A binder for this site on the histidine-containing phosphotransfer protein of Carya illinoinensis had to cover exposed aliphatic and aromatic side chains while accommodating the acidic and basic groups around them. Burying the former is generally rewarded, whereas stripping water from the latter is costly unless a polar partner is supplied. All structures and outcomes described here were computed, and remain unverified by experiment.

Target sequence: MDVNSLAQQIASVKKSLFDEQILNDEFSLVEEIFTPYFVETIIIVYFDDSSKYIDIIEQALMEEAPLDLAKLDEFLNLLKRCSRFGAQRLPIEIDKVLECCNANDKEGSKAAFQMVKEEYTTLKDRLDAYIELTHRAQIAGLSKRSSAGGSSTI

Starting sequence of the 91-residue minibinder: MKNYTREEAEEQAQILAEQIFFAMLTPGHGDKEKIQKMLDQVRELKGETEKMKKVIAVLEDIAKHVLANGSDNSDEYLRDKLRALREAMNQ

Co-folded model of the target and the binder:
């Protein structure tokens, strides 16, 4: 697959991410300003850190003790930092958990957090796929340039 | 102070912009010494073009803010500074 075909795939996947409101236009701003390597780095670091936040929040919700509001507020807001690179649907679901926690609604908080985990998984899977395409485009571009007398490969 | 070519100065500014924004985007503490070093590096850059003068000014403003306030910035502040940086870089 050549760089032009990959570029069209990348544009199509990115359009779907915006159309489904998984990402918003802050992501485009980040991509315009920074290198692809940096954009990939902040996404990877977010998911590496946030997998731990997910576990902490779930444990806090499943304890039989009253809701630890200070802990839940801290880690839900850390999880919500995906808004800073343009995630849209996930922060909305996180706010619903925060609302339930602040109302001291433990069962509501648990139910809302299931939606957060679903949106988190969606965001992660979709961004992993997007990053894979951008990597393949870089490799295909380097292979195409290196093979000026040959053919490109996947 | 090291003499950079125009291209080398722009590349160094890009690296510093990414390092500073990483500090804004990620939770953390204990990075004040690193941010102070980045601020010192921004101040060592020489803006020979209007583009570079504006980029340096935006980077210095951001680094001072992060040094004073840490990574706990509002999304509005972050968005405003990203836009200011884009405008400066596109001069």
């Amino acid at each position: 697959m050549d760089v032009n075909s990959l570029a069209q795939q990348i544009a199509s996947v990115k359009k779907s991410l915006f159309d489904e409101q998984i990402l918003n236009d802050e992501f485009s701003l980040v991509e315009e300003i920074f290198t692809p390597y940096f954009v990939e780095t902040i996404i990877i670091v977010y998911f590496d850190d946030s997998s731990k936040y997910i576990d902490i929040i779930e444990q806090a919700l499943m304890e039989e003790a009253p809701l630890d509001l200070a802990k839940l507020d801290e880690f839900l807001n850390l999880l919500k930092r995906c808004s800073r690179f343009g995630a849209q649907r996930l922060p909305i679901e996180i706010d619903k958990v925060l609302e339930c926690c602040n109302a001291n609604d433990k069962e509501g908080s648990k139910a809302a957090f299931q939606m957060v985990k679903e949106e988190y998984t969606t965001l992660k899977d979709r961004l992993d796929a997007y990053i894979e395409l951008t990597h393949r485009a870089q490799i295909a571009g380097l292979s195409k340039r290196s093979s000026a007398g040959g053919s490109s490969t996947i | 102070m090291k003499n950079y070519t125009r291209e080398e100065a722009e590349e160094q500014a890009q690296i510093l912009a990414e390092q500073i924004f990483f500090a804004m985007l990620t939770p953390g503490h204990g990075d004040k010494e690193k941010i102070q070093k980045m601020l010192d590096q921004v101040r060592e850059l020489k803006g020979e073009t209007e583009k570079m003068k504006k980029v340096i000014a935006v980077l210095e403003d951001i680094a001072k803010h992060v040094l004073a306030n840490g990574s706990d910035n509002s999304d509005e502040y972050l968005r405003d500074k990203l836009r200011a940086l884009r405008e400066a870089m596109n001069q």

The binder met the target through helix 1, helix 4 and nearby loops. Each candidate carried one or more replacements in the binder and was compared with the working design, the best found up to that point, which was initially the starting sequence.

Following E18F in helix 1, the complex showed impaired predicted binding. Binder Glu18 had rested against target Phe34 and Phe38 and formed hydrogen bonds with target Thr35, including its backbone. Phenylalanine kept the aromatic contacts and reached target Thr41 and Ile42, but could not supply those bonds. The added nonpolar contact apparently did not make up for them.

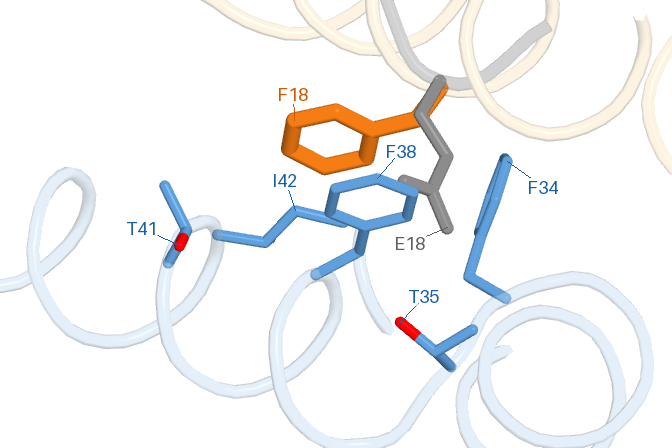
E18F, with the old side chain in gray, the new one in orange, and target Phe34, Thr35, Phe38, Thr41 and Ile42 in blue. Here and below, any dashes link polar atoms that lie close in one sampled model; the text follows the consensus of the predictions, so the two can differ.

The pair E18R and N73D was evaluated for its effect on binding, and the prediction was strongly unfavorable. Binder Arg18 still lay against target Phe34 and Phe38 but made no hydrogen bond to target Thr35. In the loop before helix 4, binder Asp73 lost the backbone bond that asparagine had made to target Arg84. Binder Gln14 also released the backbone of target Ile33. The penalty could not be divided between the replacements.

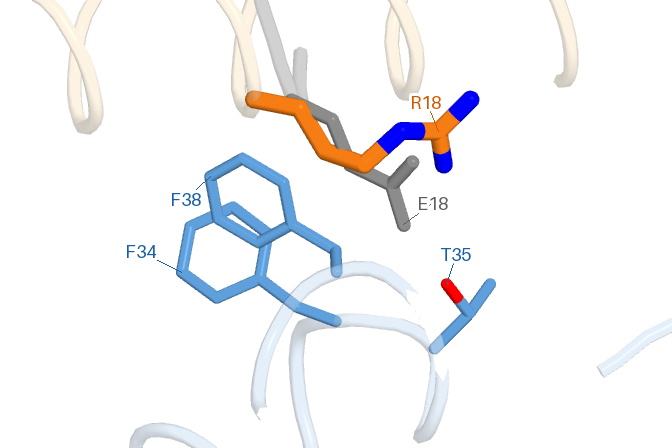
E18R beside target Phe34, Thr35 and Phe38.

With P27V, in the loop after helix 1, affinity was expected to decrease. The ring of binder Pro27 had nestled against target Leu78 and Arg81, whereas valine touched only the arginine. Losing the leucine contact, and perhaps proline's restraint on the loop, could account for the decline.

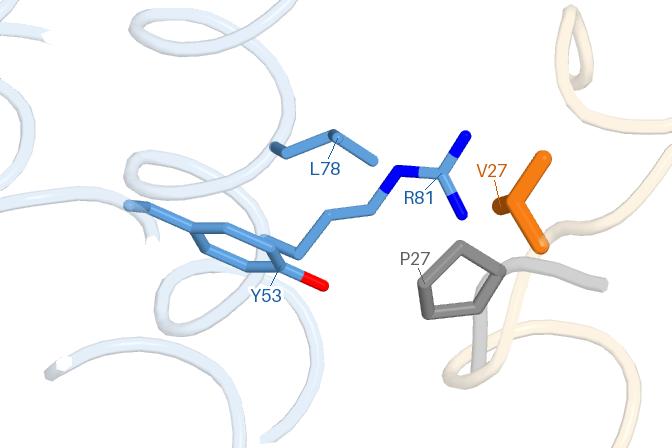
P27V near target Tyr53, Leu78 and Arg81.

After F22I in helix 1, modelled binding was greatly impaired. Binder Phe22 had spanned target Phe38 and Val45, but isoleucine reached only Phe38, and binder Leu25 lost touch with target Ile42. Hydrophobicity alone seemed insufficient here without the reach of the phenyl ring.

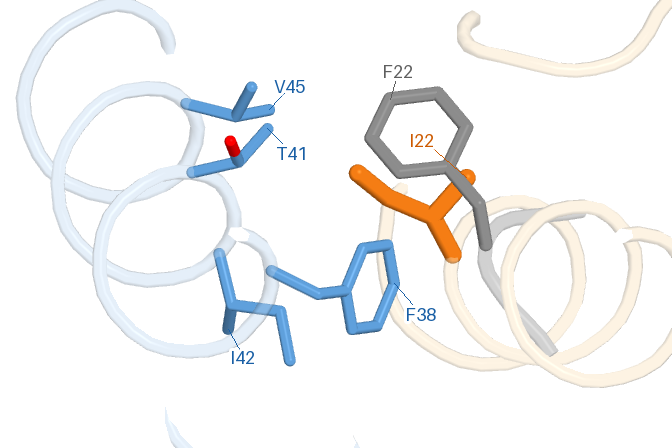
F22I with target Phe38, Thr41, Ile42 and Val45.

For L25Q, near the end of helix 1, the computed effect on binding was neutral. Glutamine exchanged the leucine's packing against target Ile42 and Arg84 for a hydrogen bond to the backbone of target Cys82. Binder His29 gained contacts with target Val45 and Asp49, while binder Met24 and Asp75 lost hydrogen bonds to the target. Gains and losses may have canceled, and the replacement was not kept.

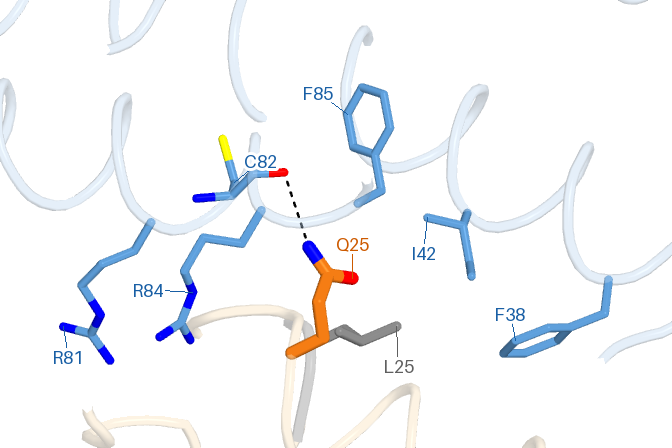
L25Q among target Phe38, Ile42, Arg81, Cys82, Arg84 and Phe85.

With N90H, at the end of helix 4, predicted affinity stayed about the same. Binder Asn90 had only grazed target Glu32, and histidine settled against it more fully. This peripheral contact evidently added little, and asparagine was retained.

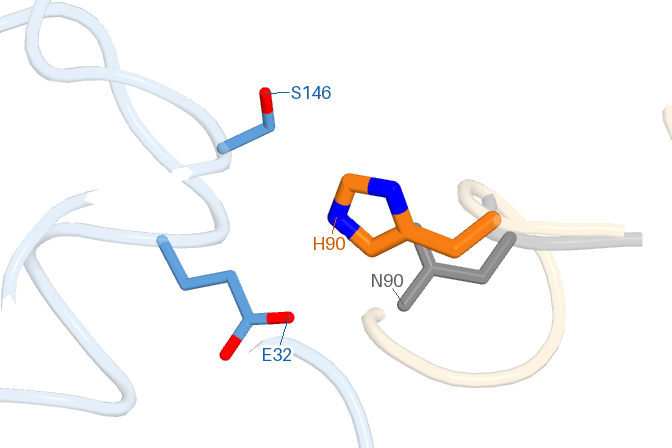
N90H near target Glu32 and Ser146, with the old binder superposed on the new pose.

Following L85G in helix 4, predicted binding was severely impaired. Binder Leu85 had packed against target Ile33, but the glycine variant could not be placed reliably on the target, so its contacts were uncertain. Glycine removes the side chain and tends to destabilize helices, and either effect could have contributed.

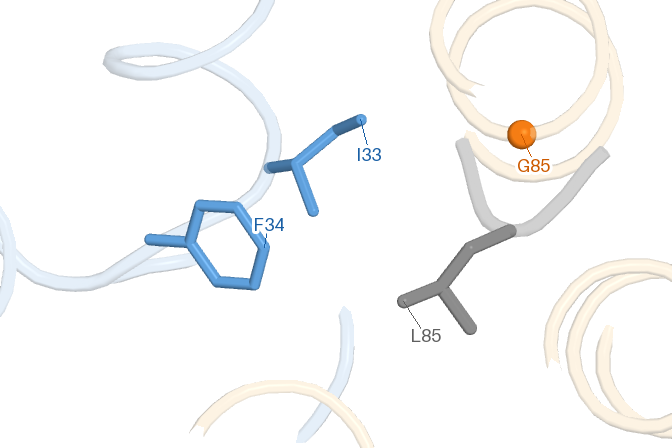
L85G opposite target Ile33 and Phe34.

E18Y was assessed next, and its predicted effect was strongly unfavorable. Like phenylalanine, tyrosine contacted target Phe34, Phe38, Thr41 and Ile42, and its hydroxyl did not restore the bonds to target Thr35. Binder Phe22 and Leu25 also lost their packing against target Phe38 and Ile42, respectively, as they had with E18F. A ring at position 18 thus appeared to displace its neighbors as well as sacrifice the polar anchor.

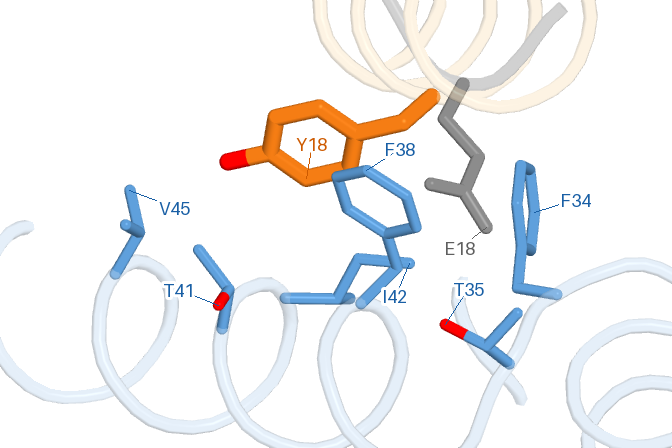
E18Y with target Phe34, Thr35, Phe38, Thr41, Ile42 and Val45.

In the case of F22V, affinity was expected to fall sharply. Valine, like isoleucine, kept target Phe38 but fell short of target Val45, and binder Glu18 lost its hydrogen bonds to target Thr35. This supported the inference that short, β-branched side chains could not fill the space of the phenyl ring.

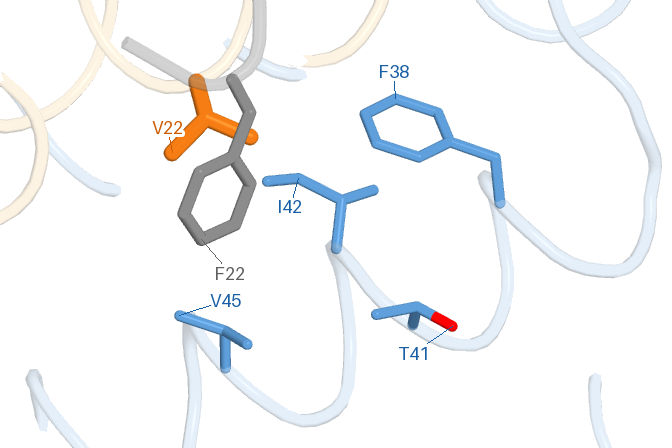
F22V facing target Phe38, Thr41, Ile42 and Val45.

After P27H, the complex showed weaker modelled binding. Histidine kept the contact with target Leu78 and lost that with target Arg81, the reverse of valine. Of these side chains, only proline engaged both, suggesting that its compact ring suited the site particularly well.

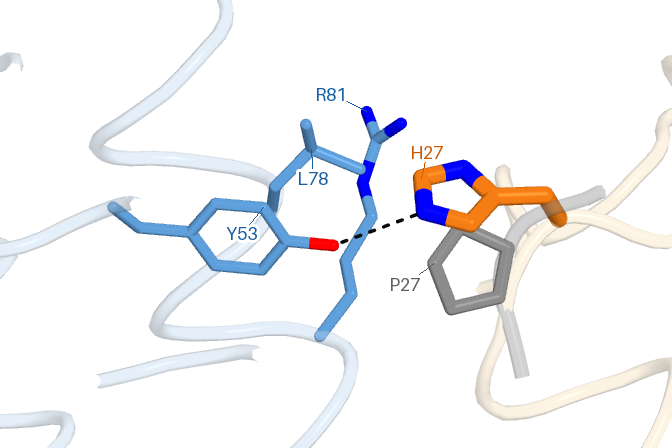
P27H beside target Tyr53, Leu78 and Arg81.

E18V and L85Y were evaluated together, and the prediction was unfavorable. Binder Val18 touched target Phe34, Phe38 and Ile42 without bonding to target Thr35, while binder Tyr85 maintained contact with target Ile33. The binder shifted on the target, and its Phe21, Phe22 and Leu25 each lost packing. The result agreed with a need for glutamate at position 18, although the tyrosine's share was unknown.

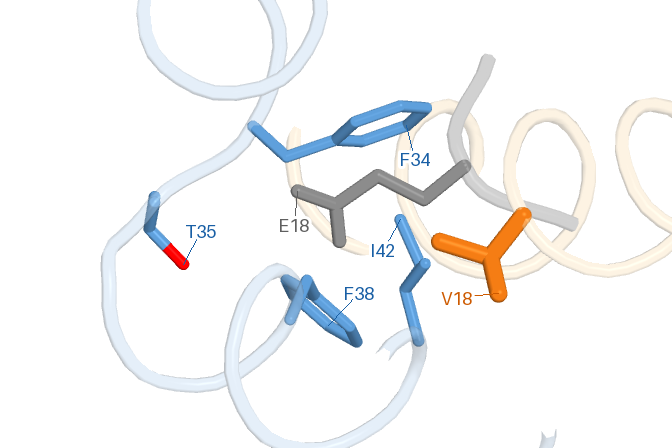
E18V with target Phe34, Thr35, Phe38 and Ile42.

With M89Q, late in helix 4, affinity was predicted to increase. Binder Met89 had lain against target Ile33, which glutamine merely brushed, so the contacts did not explain the gain. A polar, helix-compatible residue may simply have suited this edge of the interface. The candidate became the working design.

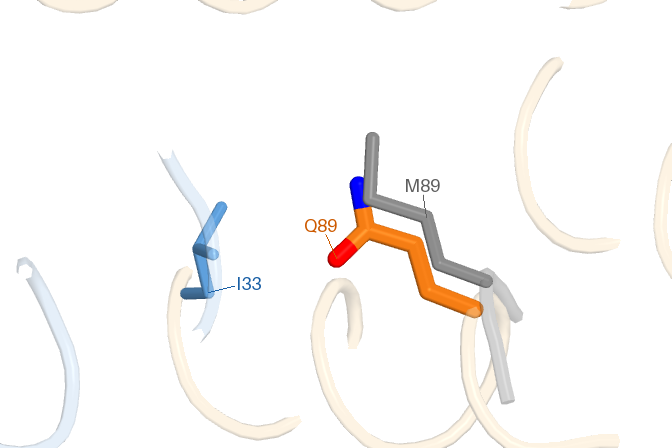
M89Q next to target Ile33.

Following F21Y in helix 1 and R86Y in helix 4, predicted binding was impaired. Binder Tyr21 kept the phenylalanine's contact with target Phe34, added target Phe38, and formed a hydrogen bond to the backbone of target Arg84. Binder Tyr86 preserved the arginine's packing against target Leu29, Glu32 and Ile33, but not its salt bridge to Glu32. The lost charge pair was a plausible cause, though neither replacement was tested alone.

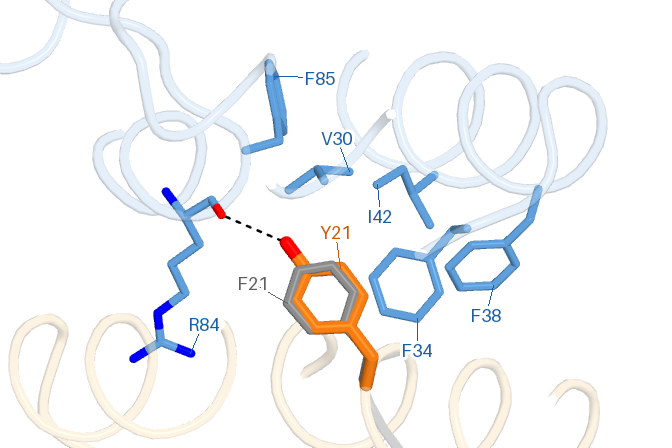
F21Y among target Val30, Phe34, Phe38, Ile42, Arg84 and Phe85.

For Q14E in helix 1 combined with L82A in helix 4, the computed effect was unfavorable. Binder Gln14 had formed a hydrogen bond to the backbone of target Ile33, whereas glutamate, which lacks the amide donor, made no persistent contact. Binder Leu82 had covered target Leu29, Ile33 and Phe34, of which alanine retained only Leu29. Either loss could have been responsible.

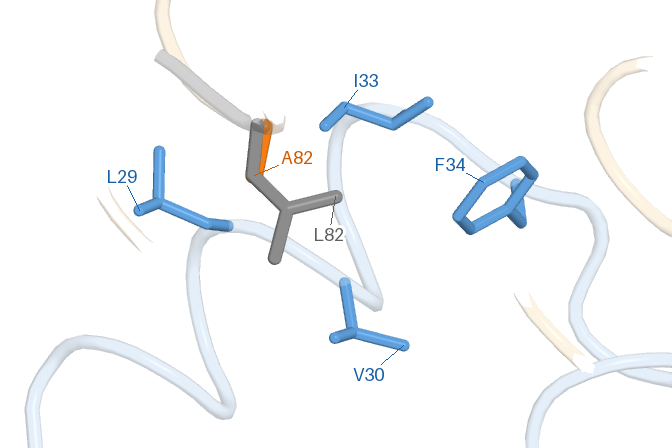
L82A opposite target Leu29, Val30, Ile33 and Phe34.

With Q12R in helix 1 and N73V in the loop before helix 4, affinity was expected to rise. Binder position 12 had no lasting target contact before or after. Binder Val73 kept the bond to target Arg84, which ran through the binder's main chain and did not require asparagine. Nearby, binder Asp72 came to rest against target Arg81, and binder Ser71 gave up its backbone bond to target Arg84. The loop may have been seated better, but neither replacement could be credited alone. Both joined M89Q in the working design.

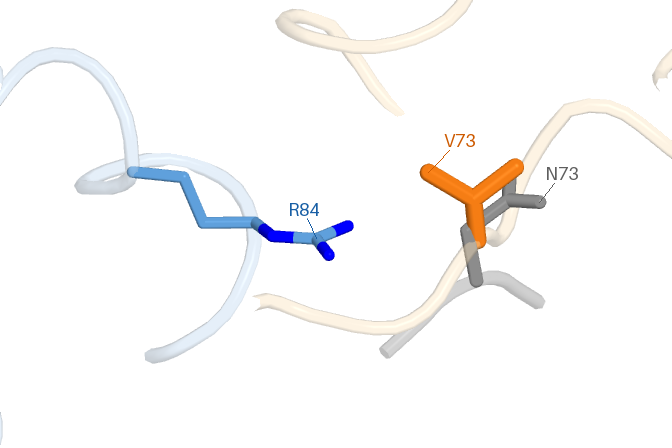
N73V beside target Arg84.

After F22H and P27D, modelled binding was weakened. In the updated working design, binder Phe22 contacted target Phe38, Ile42 and Val45, and histidine kept only Phe38. Binder Pro27 contacted target Leu78, Arg81 and Cys82, whereas aspartate scarcely reached Arg81 despite its complementary charge. Both replacements put polar groups in place of nonpolar packing, and their effects could not be separated.

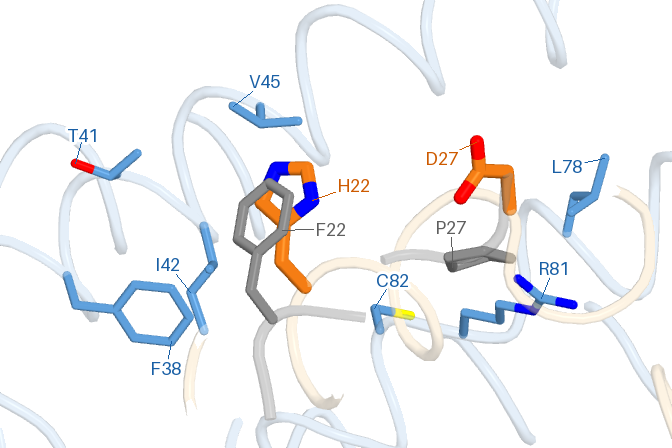
F22H and P27D with target Phe38, Ile42, Val45, Leu78, Arg81 and Cys82.

A17V in helix 1 was evaluated with R86L, and the prediction was strongly unfavorable. Binder Val17 pressed against target Phe34, which alanine had only skimmed. Binder Leu86 still touched target Glu32 and Ile33 but lost the salt bridge and the contact with target Leu29. Binder Leu82 and Leu85 also lost packing. As with R86Y, removing the arginine accompanied a decline, but crowding by the valine could also have contributed.

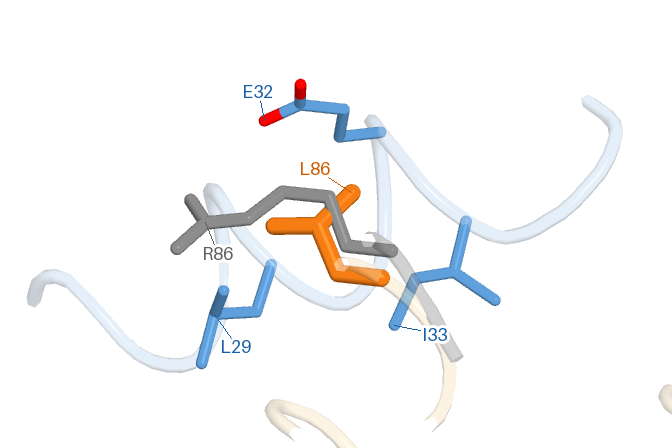
R86L facing target Leu29, Glu32 and Ile33.

With Q91L, at the binder's C terminus, predicted affinity was essentially unchanged. Neither side chain made steady contact with the target, so the added hydrophobicity presumably had nothing to act on. The replacement was not adopted.

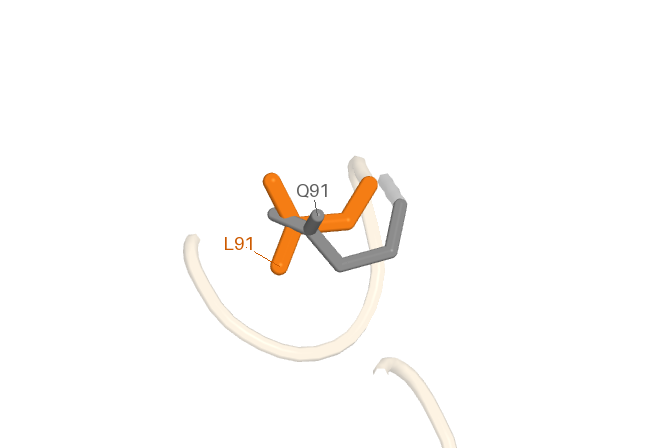
Q91L, with no target residue close enough to be drawn.

The best design carried Q12R, N73V and M89Q. It was predicted to bind better than the starting design, and its interface was modelled with confidence.

Final sequence: MKNYTREEAEERAQILAEQIFFAMLTPGHGDKEKIQKMLDQVRELKGETEKMKKVIAVLEDIAKHVLANGSDVSDEYLRDKLRALREAQNQ

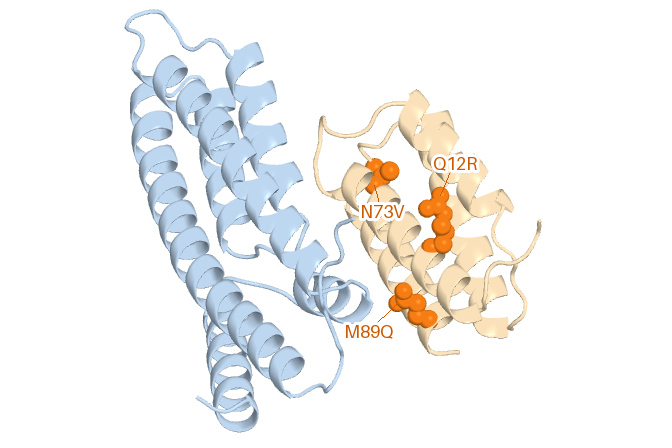
The final complex, with the target in pale blue, the binder in pale orange and the side chains that differ from the start as orange spheres.

Overall, the predictions favored a nonpolar core held by specific polar contacts. On the binder, they favored phenylalanine at position 22 to span target Phe38, Ile42 and Val45, proline at 27 against target Leu78 and Arg81, and glutamate at 18 to bond with target Thr35. Leucine at 85, and less certainly at 82, suited the patch around target Ile33 and Phe34. Evidence from paired replacements also supported glutamine at 14 for the backbone of target Ile33 and arginine at 86 for target Glu32. In the final model, binder Asp72 and Asp75 paired with the target's Arg81 and Arg84 region, and binder Arg79 with target Glu26, although these binder positions were never varied. Glutamine was preferred to methionine at 89, and Arg12 with Val73 was favored as a pair, while positions 25, 90 and 91 tolerated the changes tried. The predictions argued against shortening the side chain at 22, replacing the proline at 27, placing glycine at 85, or trading the hydrogen bonds at 18 for aromatic bulk.